# Nanobody design against the ribosome maturation factor RimM

The target is RimM from Actinomycetes, possibly a single domain of it, a protein that helps the small ribosomal subunit mature. The site spans several strands, neighbouring loops and the C-terminal tail.

Target sequence: MFIVDTADLPTIDDPDEFYDHELEGMRVITVDGTAVGVVREVLHTAAGELLSVKADPDGREVLVPFVSAIVTSVSRETSTVCIDPPDGLLNLDQV

Starting nanobody: DVQLQASGGGSVQAGGSLRLSCVASQNVFSLIGIGWYRQVPGSQRERVALILLGLPLYAGSVEGRFTISRDNAKNSIYLQMNNLKPEDSAVYYCRALKSRTYWGQGTQVTVSS

Structure prediction before any mutation:
């Protein structure tokens, strides 16, 4: 169980809060330009939100914490979420 | 850097229980992810249980038998392993995700029939 009251709110930009439906369908890329996949849904936890990303091309689920430490930008104009993930985040099943 | 020290491995008969512990050098609630992986010789390390932003993610083979938990006061996580099976035999490693990934040393779990 998380202590929710001590966690930062998982907003990327104070005046540009994003609803789930705005994020769903966005493309996810890394800061180095690597395509990850497409946001399928937003999972809500006591500690914040996770983007459930359907990865290209295998369709496996990749979970991306929607926090400023990982998500560097979100663009409604290009429908793109840019991430700077810690090593291993995109391959949590096996190393 | 996050330093991790795992302990609690041992030998048990099938159907038995063990509890693994991992002490982190930082507050475990401040990490993006923290959990357990296991490895048998000749294989990659596979996820057993990982808390990602508060969401516990279990491998299907252990769901319902293993429980991951965190203790903020002790900067620790635990893996309660119930109804152990011979196929659970492996070296278990704790892993933390922050700016990068960090691993603890392994602790051997051996389940005999």
């Amino acid at each position: 169980m998380f202590i929710v009251d001590t966690a930062d709110l998982p907003t990327i930009d104070d005046p540009d809060e994003f609803y789930d439906h705005e994020l769903e369908g966005m493309r996810v890329i890394t800061v180095d330009g690597t395509a990850v996949g497409v946001v399928r849904e937003v999972l809500h936890t006591a500690a914040g939100e996770l983007l459930s990303v359907k990865a290209d091309p295998d369709g496996r689920e990749v979970l991306v914490p929607f926090v400023s430490a990982i998500v560097t930008s979100v663009s409604r104009e290009t429908s793109t979420v840019c991430i700077d993930p810690p090593d291993g985040l995109l391959n949590l099943d096996q190393v | 850097d996050v330093q991790l020290q795992a302990s609690g491995g041992g030998s048990v008969q099938a159907g038995g229980s063990l509890r693994l512990s991992c002490v982190a050098s930082q507050n475990v609630f401040s990490l993006i992810g923290i959990g357990w992986y296991r490895q048998v010789p000749g294989s990659q390390r596979e996820r057993v249980a990982l808390i990602l932003l508060g969401l516990p993610l279990y491998a299907g083979s252990v769901e319902g038998r293993f429980t991951i938990s965190r203790d903020n006061a002790k900067n620790s996580i635990y893996l309660q392993m119930n109804n152990l099976k011979p196929e659970d035999s492996a070296v278990y490693y704790c892993r933390a995700l922050k700016s990068r990934t960090y691993w603890g040393q392994g602790t051997q779990v051996t389940v005999s029939s």

All structures and binding outcomes here come from computation rather than experiment. Residues are numbered sequentially along each chain, not by an antibody scheme.

At the outset, the binder's CDR2 lies against target Leu50, Leu63 and Pro65, while its framework holds the tail from target Leu92 to Val95. Each candidate carries substitutions in the binder and is compared with the reference, the best design so far.

## 1. p.Leu50Phe and p.Gly54Pro

In CDR2, binder Leu50 rests on target Leu92, and Gly54 grazes target Ala47. The variant is predicted to bind less strongly than the reference.

Phe50 keeps its partner, Pro54 meets target Thr45 and Ala47, and binder Leu97 reaches target Leu89. However, binder Gln44 and Arg45 release the tail, which may outweigh those gains.

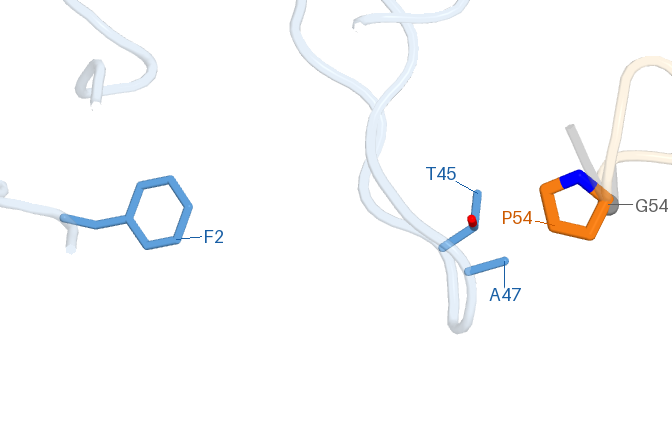
The p.Gly54Pro site near target Thr45 and Ala47, with the old side chain gray, the new one orange and target residues blue. The close-ups each come from a single predicted structure, whose polar contacts are dashed; the description keeps to bonds found in a majority of the models.

## 2. p.Leu50Pro and p.Leu57Tyr

Binder Leu50 touches target Leu92, and Leu57, also in CDR2, touches target Leu63. Together these substitutions leave a much weaker predicted binder.

Tyr57 spans both target leucines, but Pro50 makes no lasting contact. Despite gains elsewhere, proline may distort the strand leading into CDR2, although its effect is not isolated.

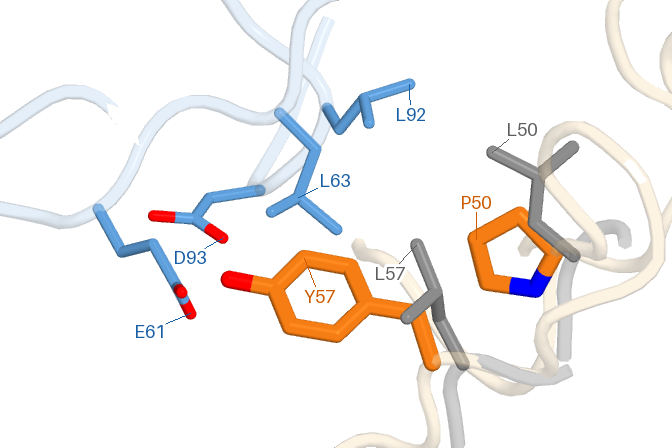
The p.Leu50Pro and p.Leu57Tyr sites with target Leu63 and Leu92.

## 3. p.Leu53Ala

In CDR2, Leu53 lies against target Ala47, Gly48, Leu50, Pro65 and Val67, and its backbone hydrogen-bonds to target Thr45. The predicted binding outlook is neutral, so the reference stays.

Ala53 retains only target Pro65, while binder Leu52 picks up target Leu89. Leucine apparently gains little from its many neighbours here.

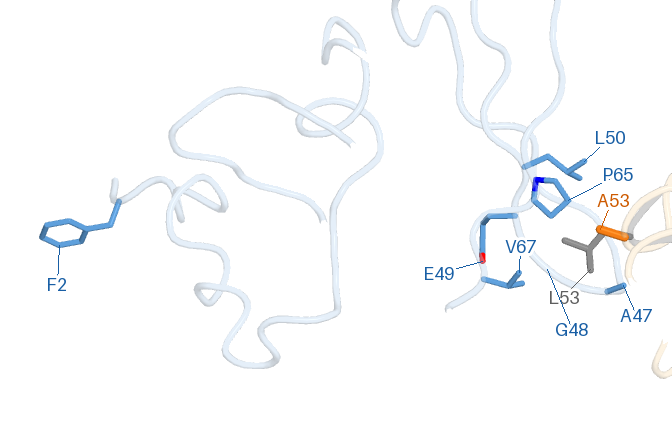
The p.Leu53Ala site with target Ala47, Leu50, Pro65 and Val67.

## 4. p.Thr101Arg

Thr101, in CDR3, only brushes target Asp87. For this variant, the modelled interface binds far worse.

No reliable pose emerges, so the contacts cannot explain the loss. A nearby acid evidently does not guarantee that arginine will help.

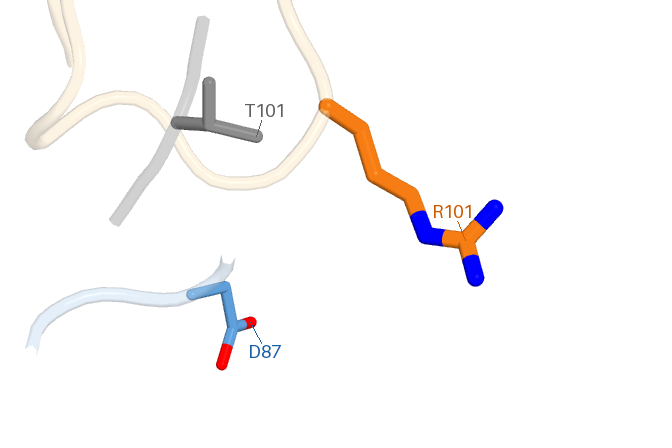
The p.Thr101Arg variant laid onto the reference pose beside target Asp87.

## 5. p.Leu53Tyr

Binder Leu53 sits between the target's Ala47–Gly48 turn and its Pro65 and Val67. Where tyrosine is substituted, predicted affinity climbs, and this candidate becomes the reference.

Tyr53 keeps leucine's contacts, reaches target Glu49 and hydrogen-bonds to the backbone of target Ala47. A broad ring with a polar tip probably suits this mix of nonpolar surface and exposed backbone.

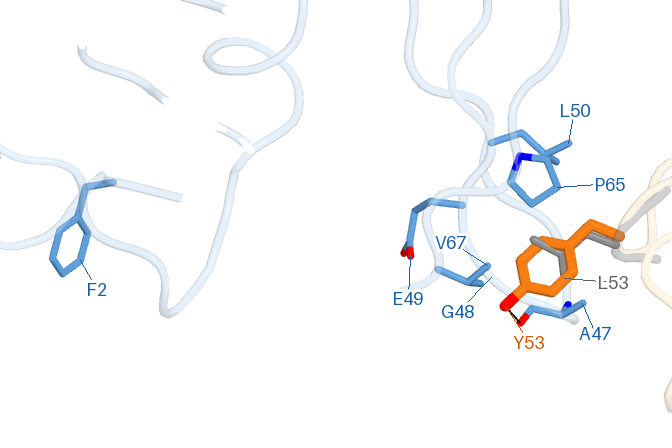
The p.Leu53Tyr site with target Ala47, Gly48, Glu49, Pro65 and Val67.

## 6. p.Leu97Val

Leu97, in CDR3, lightly touches target Asp87, Leu89 and Leu92. Carrying valine, the binder is greatly impaired in predicted binding.

Val97 falls short of target Leu89, and binder Gln44 and Tyr53 lose target Gln94 and Glu49, respectively. Reach may matter here, though these small changes hardly explain so large a drop.

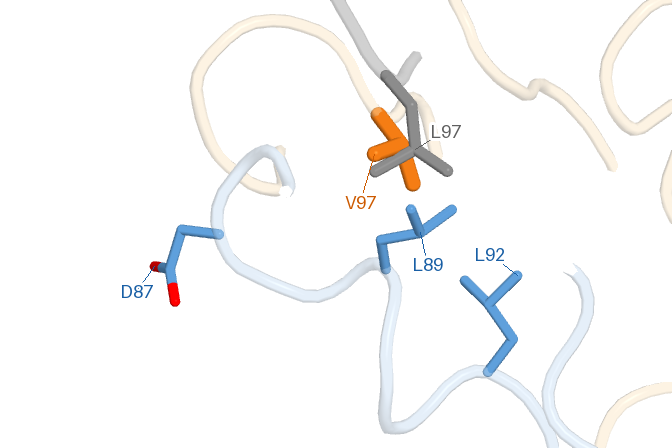
The p.Leu97Val site with target Asp87, Leu89 and Leu92.

## 7. p.Tyr53Lys and p.Ser99His

Binder Tyr53 covers the target's Ala47 turn, and Ser99 in CDR3 skims target Pro86 and Asp87. In the model, this variant seems to bind less strongly than the reference.

His99 stays peripheral, while Lys53 keeps only target Pro65 and the backbone bond to Thr45. Losing the ring is the likelier cause.

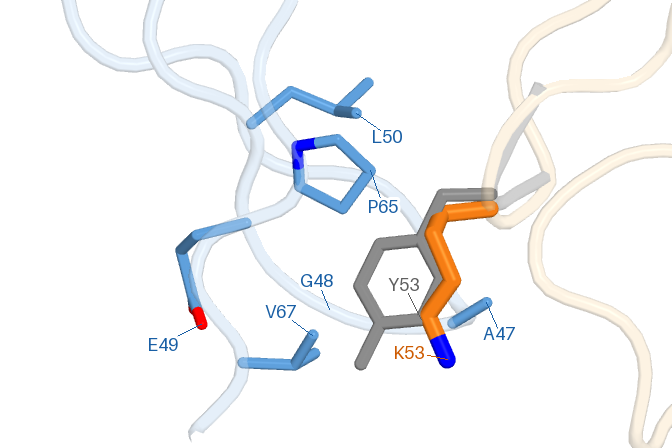
The p.Tyr53Lys site with target Ala47, Glu49 and Pro65.

## 8. p.Gly54Ser

Binder Gly54 sits at the edge of target Thr45 and Ala47. Serine leaves the binder far weaker in the prediction.

Ser54 makes the same faint contacts, but binder Leu52 loses target Leu50. The CDR2 turn may need a backbone conformation that glycine adopts more easily than other residues.

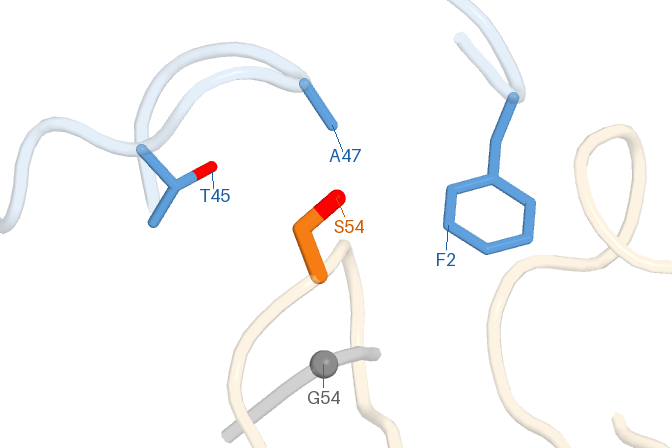
The p.Gly54Ser site with target Thr45 and Ala47.

## 9. p.Tyr53Asn

Binder Tyr53 hydrogen-bonds to target Ala47 and extends across to Val67. With asparagine, the computed binding outlook is negative.

Asn53 bonds to the backbone of target Glu49 instead, but gives up Ala47, Gly48 and Val67. A hydrogen bond without the ring's coverage appears insufficient to match tyrosine.

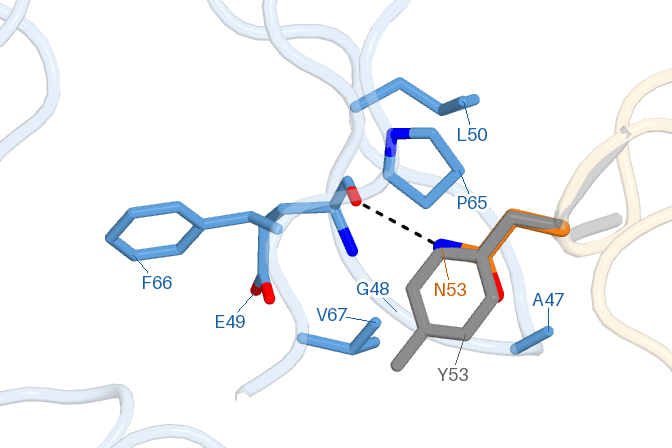
The p.Tyr53Asn site with target Ala47, Glu49 and Val67, the old binder laid onto the new pose.

## 10. p.Leu52Trp

In CDR2, Leu52 nestles among target Leu50, Leu63, Leu89 and Leu92. For the tryptophan variant, the interface is expected to bind about equally well, and the reference stands.

Trp52 adds target Pro65 and a hydrogen bond to the backbone of target Leu63. The patch accepts the bulk, but leucine may already bury most of the useful surface.

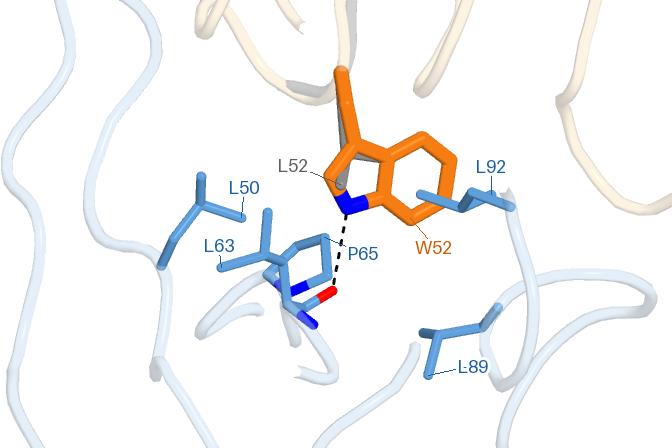
The p.Leu52Trp site with target Leu50, Leu63, Pro65, Leu89 and Leu92.

## 11. p.Gly54Asp and p.Arg100Asn

Binder Gly54 borders target Thr45 and Ala47, and Arg100 in CDR3 grazes target Pro86. Where both are replaced, predicted affinity falls sharply.

Asp54 presses on target Ala47, Asn100 brushes target Asp87, and binder Tyr53 loses target Glu49 and its bond to Thr45. A disturbed turn is plausible, and shifting charge toward negative may also hurt against this acidic target.

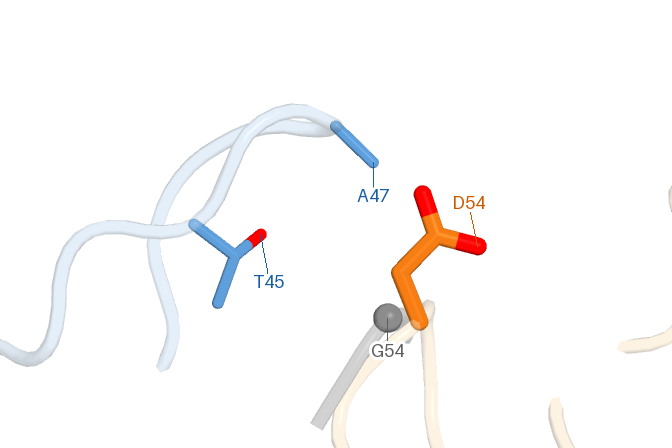
The p.Gly54Asp site with target Thr45 and Ala47.

## 12. p.Arg95Leu and p.Leu97Met

In CDR3, Arg95 has glancing contacts with target Gly88, Leu92 and Val95, and Leu97 with target Asp87, Leu89 and Leu92. Carrying both substitutions, the binder is improved in predicted binding and becomes the reference.

Leu95 has no stable target contact, but Met97 settles against target Pro86, Gly88 and Leu89, and binder Thr101 engages target Asp87. Binder Gln44 and Leu52 lose target Val95 and Leu92, respectively. Methionine's flexible reach may suit this loop, though removing the arginine could matter too.

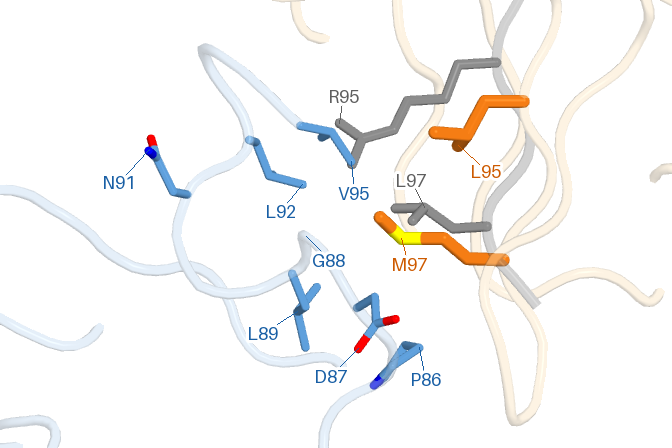
The p.Arg95Leu and p.Leu97Met sites with target Pro86, Gly88, Leu89 and Leu92.

## 13. p.Tyr53Leu and p.Thr101Asp

Binder Tyr53 hydrogen-bonds to the backbone of target Ala47, and Thr101 now does so to that of target Asp87. This variant is predicted to bind far less strongly than the reference.

Both bonds disappear, and binder Met97 loses target Gly88. Leucine has already ranked below tyrosine, and repulsion between Asp101 and target Asp87 probably adds to the cost.

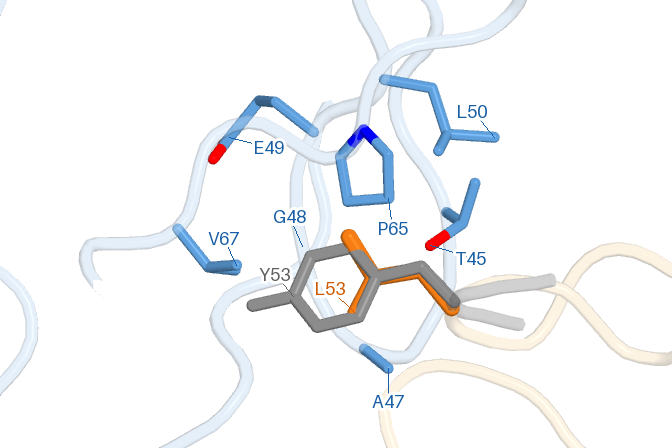
The p.Tyr53Leu site with target Thr45, Ala47, Glu49 and Pro65.

## 14. p.Gly54Arg and p.Thr101Gly

Binder Gly54 lies beside target Thr45 and Ala47, while Thr101 holds target Asp87. The pair leaves a much weaker binder in the model.

The pose changes, with Arg54 grazing target Ala47 and Gly101 skimming target Asn91 and Leu92. Either the altered turn or the lost threonine bond could be responsible.

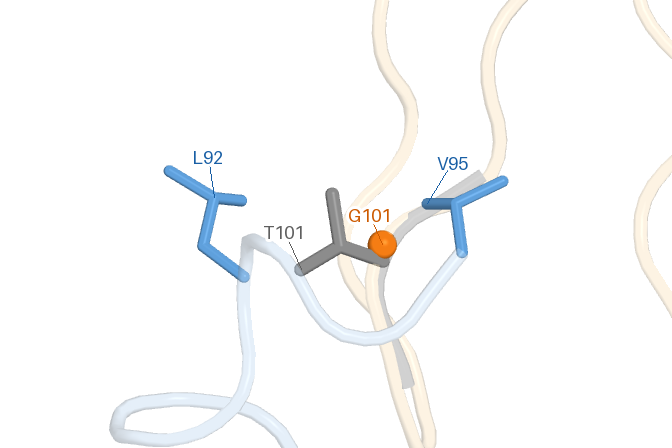
The p.Thr101Gly site with target Leu92 and Val95, the old binder laid onto the new pose.

## 15. p.Gly54Phe and p.Leu57Phe

Binder Gly54 flanks target Thr45 and Ala47, and Leu57 rests on target Leu63. The predicted binding outlook is strongly negative.

The pose is too uncertain for contacts to be read. Losing glycine fits the earlier results, but Phe57 may contribute.

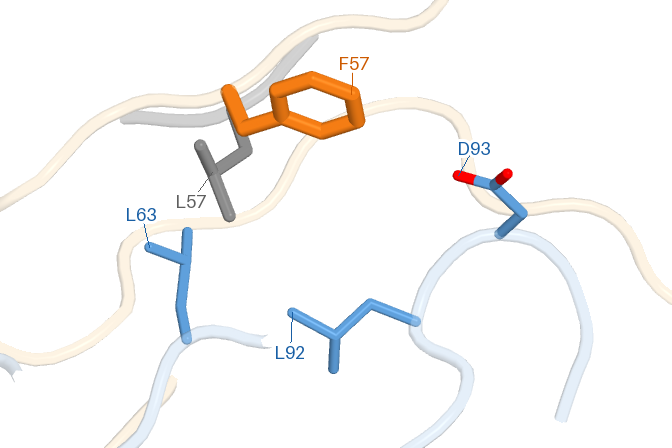
The p.Leu57Phe site with target Leu63 and Leu92, the variant laid onto the reference pose.

## 16. p.Leu55Gln and p.Thr101Met

In CDR2, Leu55 lightly touches target Leu43, Thr45, Leu50 and Leu63, while Thr101 bonds to target Asp87. For this variant, the computed interface binds worse.

Gln55 meets target Leu50. Met101 trades target Asp87 for Gly88 and Val95, and binder Met97 loses Gly88. The missing hydrogen bond may be the cost, as may a polar amide among leucines.

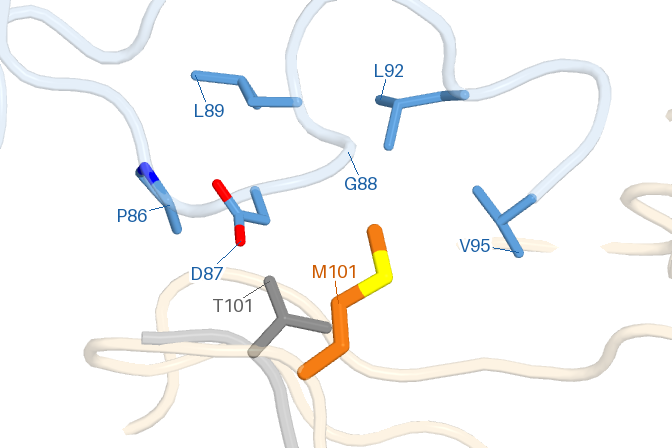
The p.Thr101Met site with target Asp87, Gly88 and Val95.

## The resulting design

Candidate 12 is the best overall, carrying p.Leu53Tyr, p.Arg95Leu and p.Leu97Met. It is predicted to bind far better than the start, with a confidently modelled interface.

Final sequence: DVQLQASGGGSVQAGGSLRLSCVASQNVFSLIGIGWYRQVPGSQRERVALILYGLPLYAGSVEGRFTISRDNAKNSIYLQMNNLKPEDSAVYYCLAMKSRTYWGQGTQVTVSS

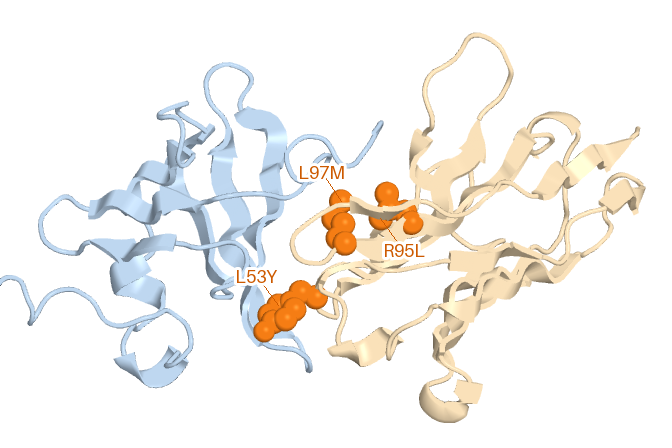
The final complex, with the target pale blue, the binder pale orange and the substituted side chains as orange spheres.

## What this target wants

The predictions favor a nonpolar CDR2, with binder Leu50, Leu52 and Leu57 on the target's leucine-rich patch; tryptophan is tolerated at 52. They favor tyrosine at 53, for its ring and its bond to target Ala47, followed by glycine at 54. In CDR3, they favor Met97, tested only with Leu95, against target Pro86 to Leu89, and small, polar Thr101 at target Asp87.

Other modelled anchors remain untested by substitution. Binder Ile32 covers target Pro65 and Ile70, while Tyr37, Gln44, Arg45, Arg47 and Trp103 hold the tail, with Arg47 forming a salt bridge to target Asp93.

The predictions argue against valine at 97, asparagine at 53 and replacing Gly54 or Thr101, although at those last two positions only serine and arginine, respectively, are tested alone. Extra contacts by themselves do not ensure better predicted binding.